# Designing a minibinder against YcfA

The target is YcfA, a putative bacterial RNA-binding protein of the HicA-like mRNA interferase family.

Target sequence: MKDVDTLLREFADLTTGANVTCRELLKILRDFGFQIIDCGRGGHKIAKHPAISIAESPNFDCGHDLGTKVKRVYLKKLFHFVELHKEAIKGHLDHDARR

The binding site combines strand residues, including Q35, I37, H44, I46, K48 and N59, with a short helical stretch at I54 and A55. Loops contribute C39, G40 and R41 on one side, and S53 and S57 on the other.

The binder is an 81-residue helical protein that meets this site mainly through helix 3, with further contacts from helices 2 and 4.

Starting design: SKEEFVEALKKVEELLKQGYVEEVMKEFKDEDGFYQFVGMLKLALENASEEEIEEFRKAANKYVSEENMKKLMELYEKKNQ

Co-folded model of the target and the binder:
């Protein structure tokens, strides 16, 4: 099980890459503990973390299928969100790892 | 009130299920605000705590004005008469 600092380095690396797919983005979000649901239509989604309230949950667009290239604006938005809430996410991940 | 807010959320969700997406979206401040509100609406109706619903209620005006929410409720009544 990866710790939050390792996941942040992986996410930072992902944000510098070209042609990041929805599949890659969703995998790392789920590694942090996010639940992803569709919101509205198309490929628009919202990411809910157990340690973070609904009111702060970020939305993003991933396209219709997992192979769709994710726009850099959403990669940066989600990375900054995770960075901002690092301690809350860490607390959640550490709690899950104890069992 | 939280109960009234939750009922309003259910009515907005029903309008979306009925296909009135554009009619609903136009009442929001912008497209991002619409997607944000709909995402939080789905989370709230799925399994949100009372505290999370209250936080959403307090934040809702960021995405849609009280006046425009009233227009959405009038739209719901018109379409579901």
């Amino acid at each position: 099980m990866k710790d939050v600092d390792t996941l942040l380095r992986e996410f930072a690396d992902l944000t510098t890459g070209a042609n990041v797919t929805c599949r890659e983005l969703l995998k790392i979000l789920r590694d942090f503990g996010f639940q992803i649901i569709d919101c509205g239509r198309g490929g628009h989604k919202i990411a809910k973390h157990p340690a973070i309230s609904i009111a702060e949950s970020p939305n993003f667009d991933c396209g219709h299928d997992l192979g769709t290239k994710v726009k850099r604006v959403y990669l940066k938005k989600l990375f900054h969100f995770v960075e901002l809430h690092k301690e809350a996410i860490k607390g959640h991940l550490d709690h899950d790892a104890r069992r | 009130s939280k109960e009234e807010f939750v009922e309003a959320l259910k009515k907005v969700e029903e309008l979306l299920k009925q296909g009135y997406v554009e009619e609903v979206m136009k009442e929001f401040k912008d497209e991002d605000g619409f997607y944000q509100f709909v995402g939080m609406l789905k989370l709230a109706l799925e399994n949100a705590s009372e505290e999370e619903i209250e936080e959403f209620r307090k934040a809702a005006n960021k995405y849609v004005s009280e006046e425009n929410m009233k227009k959405l409720m009038e739209l719901y009544e018109k379409k579901n008469q």

All structures and binding outcomes described here come from computational prediction, not from experiment. Each variant carries one mutation in the binder and is compared with the baseline, the best design up to that point.

## The surface around target I37, I46 and I54

The first variant, A48W, ranks far lower than the starting design. Binder A48 lies in a loop and makes no consistent contact with the target, whereas the tryptophan reaches target I54. That added contact does not explain the drop, though the loop may accommodate such a large ring poorly.

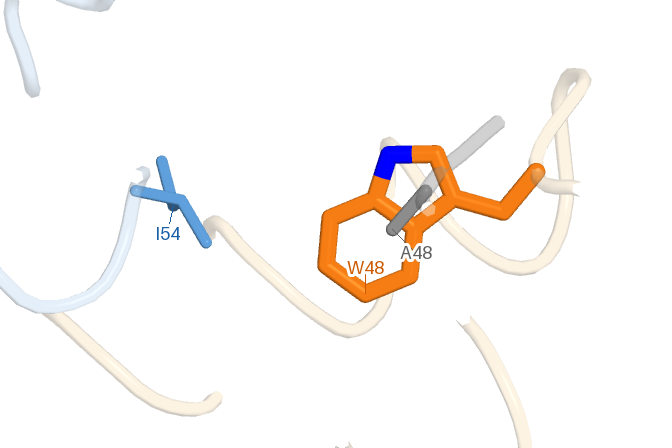
A48W is shown near target I54, with the old side chain gray, the new one orange and target residues blue. The close-ups each come from a single predicted structure, whose polar contacts are dashed; only those that persist from model to model count as bonds in the text.

L43I, in helix 3, is predicted to boost binding. Leucine and isoleucine touch the same target residues: I37, I46, K48 and I54. The difference appears next door, where binder K42 now rests against target I37 and C39. Isoleucine branches closer to the backbone, and this shape may let the helix settle more snugly on a largely hydrophobic surface. L43I joins the baseline.

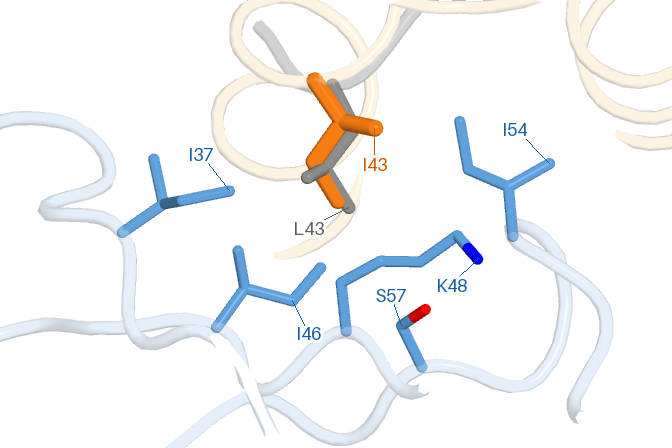
L43I is shown with target I37, I46, K48, I54 and S57.

I43V ranks lower than this new baseline. Valine keeps the branching of isoleucine but is one carbon shorter. It still meets target I37, K48 and I54 but no longer reaches I46, which suggests that length matters here along with shape. Isoleucine stays.

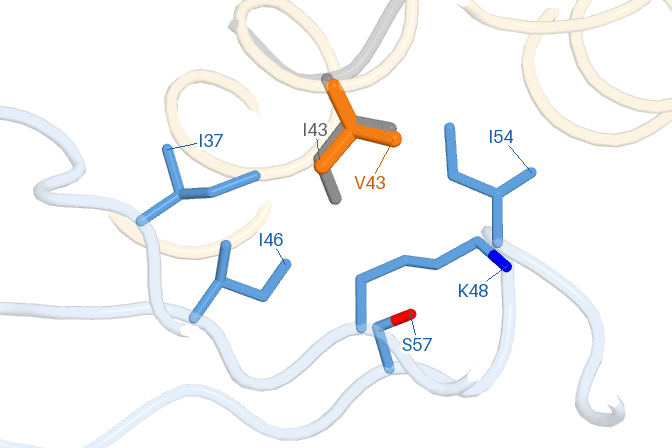
I43V is drawn among target I37, I46, K48, I54 and S57.

## Target S57, N59 and R41

Q36M is computed to be strongly unfavorable. In helix 3, binder Q36 hydrogen-bonds to the backbone of target S57 and to N59. With methionine, the complex cannot be modelled reliably, so there are no new contacts to interpret. Methionine is similar in size but lacks the amide, making the loss of those hydrogen bonds a plausible cause.

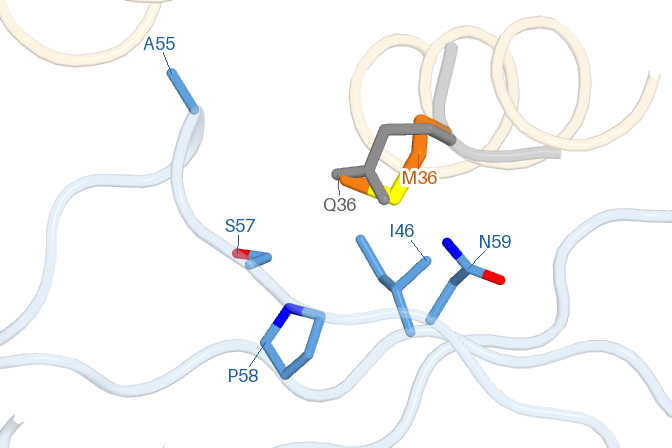
Q36M appears with target I46, A55, S57, P58 and N59.

V21E leaves the ranking essentially unchanged. Binder V21, in helix 2, only grazes target R41 in the baseline, and glutamate does the same, while binder K42 loses its contact with target C39. An acid near an arginine need not form a salt bridge, and none appears here. The baseline keeps valine.

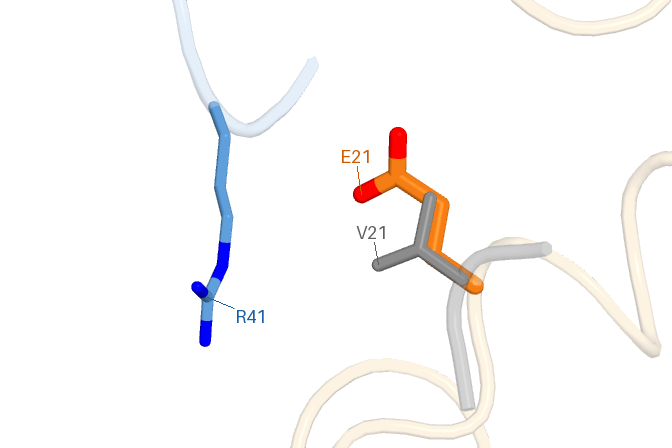
V21E is shown beside target R41.

## The side of the site around target K48 and I54

With I43Y, predicted binding diminishes. Tyrosine retains the contacts with target I37, K48 and I54 but misses I46, and binder E52 loses touch with target I54. A larger side chain thus covers less of the site, probably because a flat, rigid ring cannot follow the surface as isoleucine does.

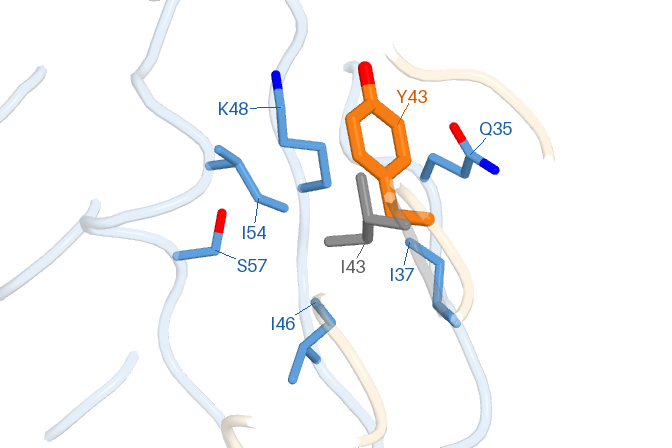
I43Y is shown with target Q35, I37, I46, K48, I54 and S57.

M40E ranks far below the baseline. Binder M40, in helix 3, lies against target I54 and A55. In the variant the binder shifts on the target, and the glutamate instead contacts target C39 and R41, forming a salt bridge with the arginine.

Other interactions disappear in the move: binder K42 with target C39, the salt bridge from binder E52 to target K48, and the hydrogen bond from binder E55 to target S53. A charge is probably too costly to bury where methionine sits.

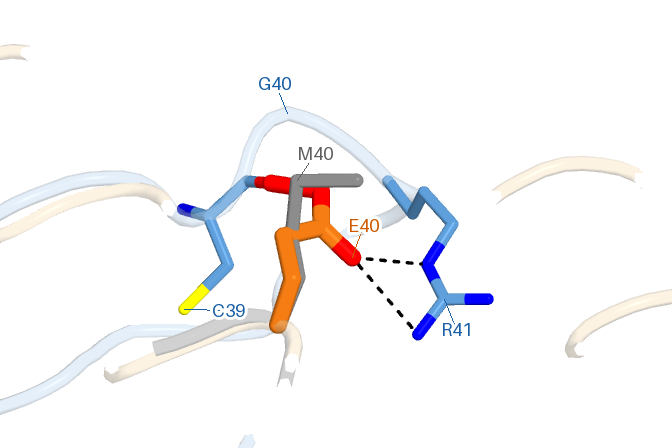
M40E is shown with target C39, G40 and R41, with the old binder laid onto the new pose.

E52R is predicted to diminish binding sharply. From helix 4, binder E52 forms a salt bridge with target K48 and leans on I54. Arginine keeps the I54 contact and hydrogen-bonds to the backbone of target P50, but the salt bridge is gone. Placing a positive charge near the lysine probably adds repulsion to that loss.

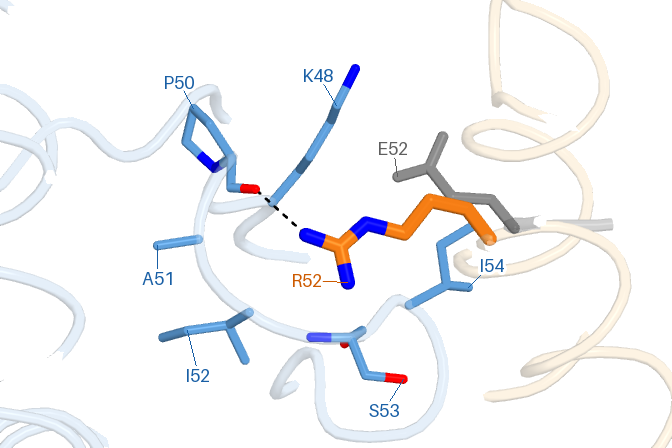
E52R is drawn with target K48, P50, A51, I52, S53 and I54.

E52L also ranks lower, though by less than the arginine variant. Leucine preserves the contact with target I54 but cannot pair with K48. The series suggests that charge governs this position: negative fares best, neutral next and positive worst. The baseline retains E52.

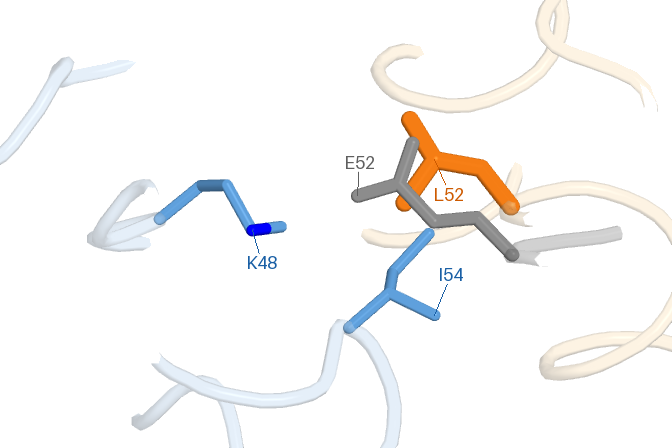
E52L appears beside target K48 and I54.

## Helix 3 along the target's C39–R41 loop

V38T is computed to be favorable. Binder V38 rests against target C39, whereas threonine lies against G40 and hydrogen-bonds to its backbone. Threonine has nearly the shape of valine, with a hydroxyl replacing a methyl, and this likely suits the accessible backbone of a glycine.

Nearby contacts change too. Binder M25 now meets target R41, binder F34 meets target G40, and binder K42 trades its packing against target C39 for a hydrogen bond to that residue's backbone. The baseline now carries L43I+V38T.

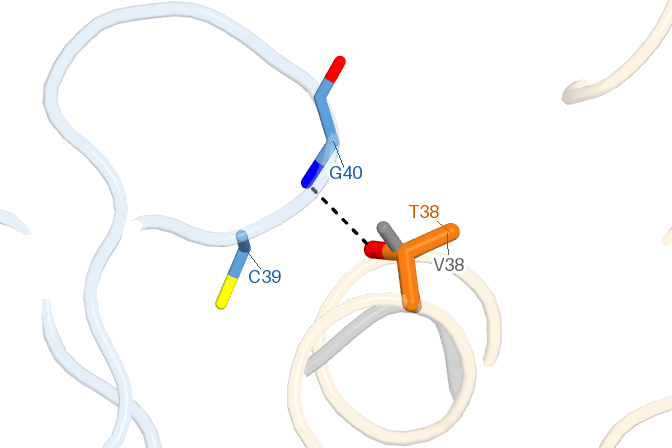
V38T is shown with target C39 and G40.

G39W ranks far lower. Binder G39, in helix 3, makes only glancing contact with target C39 and I46, and the tryptophan variant yields no dependable model of the complex. Light contact need not mean spare room: the absence of a side chain may be what lets the helix approach so closely.

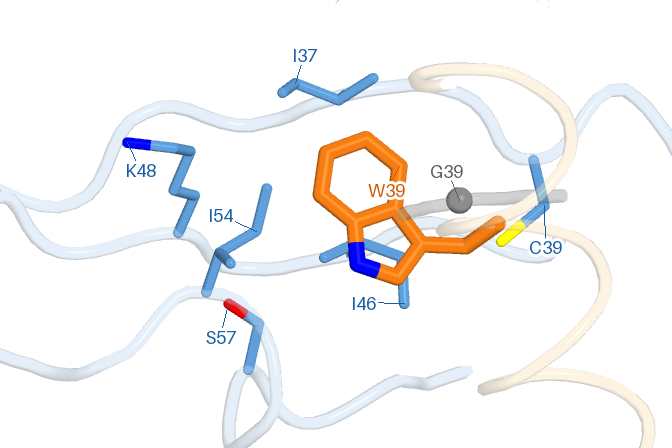
G39W is drawn with target I37, C39, I46, K48, I54 and S57.

For F34E, the computed effect is strongly unfavorable. The ring of binder F34 covers target G40, but with glutamate the binder has no reliably predicted position. A charged group is probably a poor substitute for this nonpolar cover, and the change could also disturb the binder's own packing.

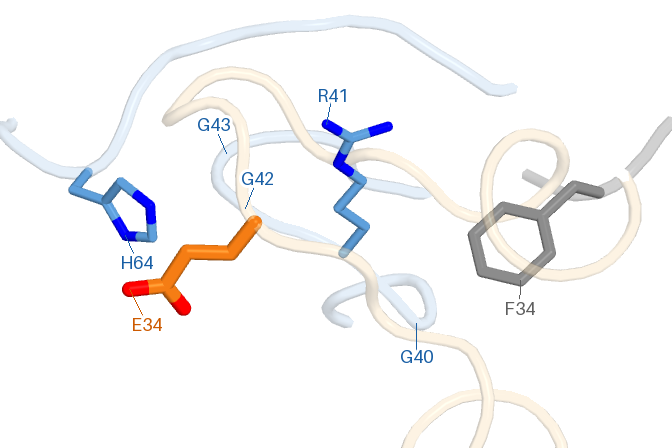
F34E is laid onto the earlier design's pose, with target G40, R41, G42, G43 and H64.

## Target H44, N59 and their neighbors

Q36K is predicted to diminish binding greatly. Like the binder's glutamine, lysine hydrogen-bonds to the backbone of target S57. It also lies against that residue and bonds to the backbone of target A55. However, the bond to target N59 is lost, as is the contact between binder E52 and target I54. Together with Q36M, this suggests a need for glutamine's neutral amide, which can both donate and accept hydrogen bonds.

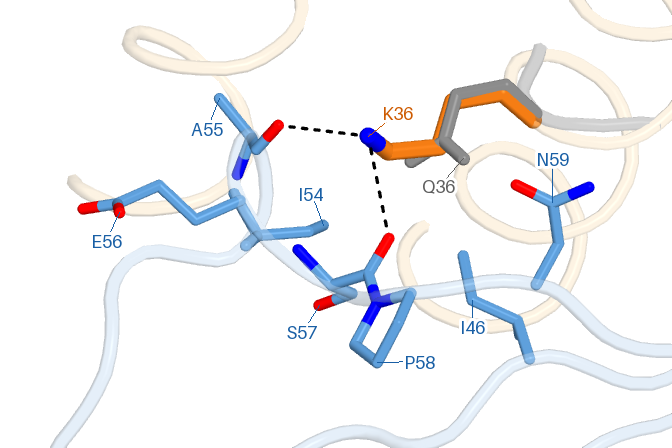
Q36K is shown with target I46, I54, A55, E56, S57, P58 and N59.

Y35R falls far in the ranking. Binder Y35, in helix 3, spreads across target C39, R41 and H44. Arginine stays against H44, hydrogen-bonds to it and to target Y74, and forms a salt bridge with target D61. Binder K42 also regains its packing against target C39.

In exchange, target R41 loses its salt bridge with binder E22 and its contact with binder M25, and binder D32 no longer bonds to target N59. The new polar interactions apparently cannot replace the arrangement that the aromatic ring supports.

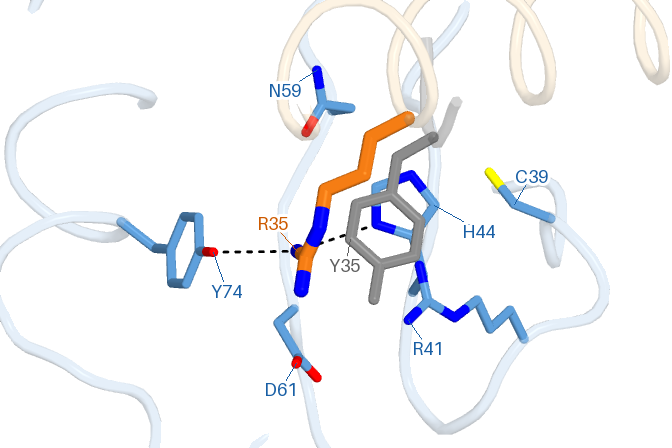
Y35R appears with target C39, R41, H44, N59, D61 and Y74.

## Target G40 and the neighboring strands

F34A is computed to be unfavorable. Alanine makes no lasting contact with the target, so the ring's contact with target G40 is gone. Binder T38 also leaves G40 and hydrogen-bonds to the backbone of target C39, while binder K42 loses its own bond to that backbone. Considering both F34 variants, the ring seems to help position the target loop, and a small nonpolar replacement is less disruptive than a charged one.

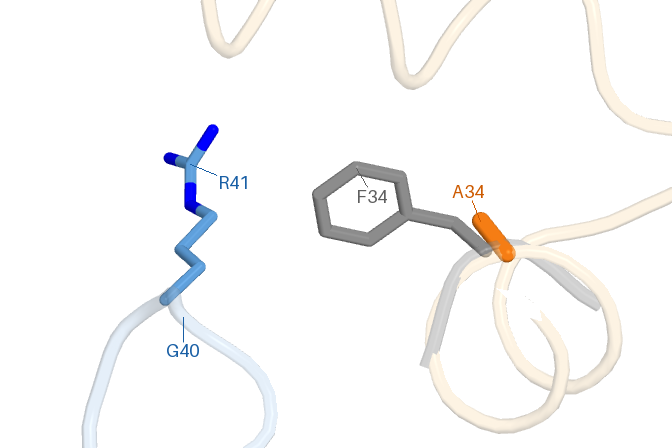
F34A is shown beside target G40 and R41.

T38I ranks below the baseline. Isoleucine cannot hydrogen-bond to the backbone of target G40 and rests against C39, as valine does, with binder K42 again packing there too. Binder F34 loses target G40, and binder E22 and M25 lose target R41. Since all three residues tried here branch at the same carbon, threonine's hydroxyl is the likely source of its advantage.

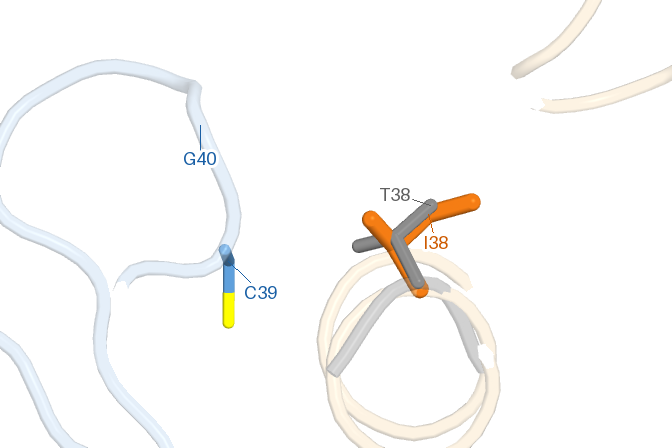
T38I is drawn with target C39 and G40.

I43F is predicted to diminish binding markedly. Like tyrosine, phenylalanine touches target I37, K48 and I54, misses I46, and costs binder E52 its contact with target I54. Binder K42 additionally loses both its contact with target I37 and its hydrogen bond to the backbone of C39. Neither ring appears to fit this surface, and isoleucine remains.

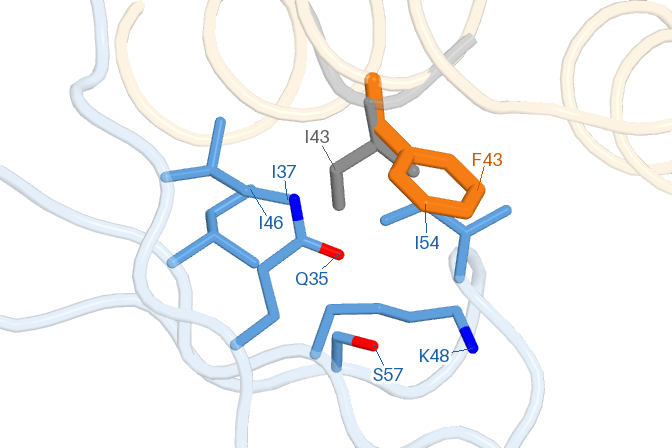
I43F is shown among target Q35, I37, I46, K48, I54 and S57.

## What the target wants from a binder

The best design carries L43I+V38T. It ranks far higher than the starting design, and its interface is predicted with confidence.

Final design: SKEEFVEALKKVEELLKQGYVEEVMKEFKDEDGFYQFTGMLKIALENASEEEIEEFRKAANKYVSEENMKKLMELYEKKNQ

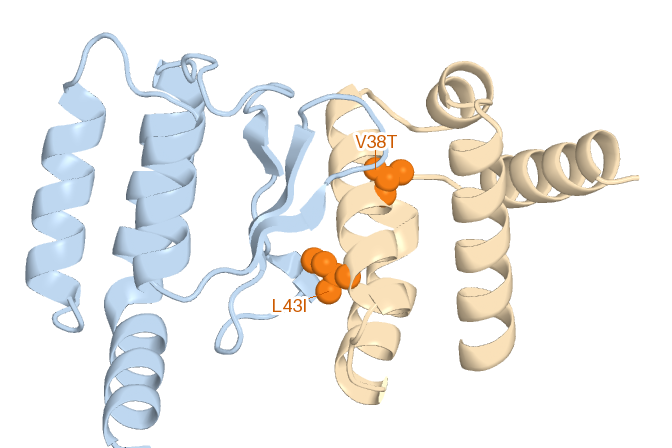
The final complex shows the target in pale blue and the binder in pale orange, with side chains that differ from the start as orange spheres.

The predictions favor a closely fitted helix 3. Binder position 43 does best with isoleucine against target I37, I46, K48 and I54, while the nonpolar M40 covers target I54 and A55 and G39 likely leaves room for close approach. Along the target's C39–R41 loop, they favor aromatic rings at binder positions 34 and 35 and a small hydroxyl-bearing threonine at 38.

The preferred polar residues have specific partners: binder Q36 with target S57 and N59, and binder E52 with target K48. The final model also pairs binder E22 and E31 with target R41, and binder D32, K42, E46 and E55 with target N59, C39, Q35 and S53 respectively, although none of these binder positions is tested by mutation.

The predictions argue against tryptophan at binder positions 39 and 48, rings or a shorter side chain at 43, purely nonpolar side chains at 38, and removal of the acid at 52. They also disfavor glutamate at 34 or 40 and a positive charge at 35 or 36. Overall, they favor small refinements of shape and hydrogen bonding that preserve the neighboring contacts.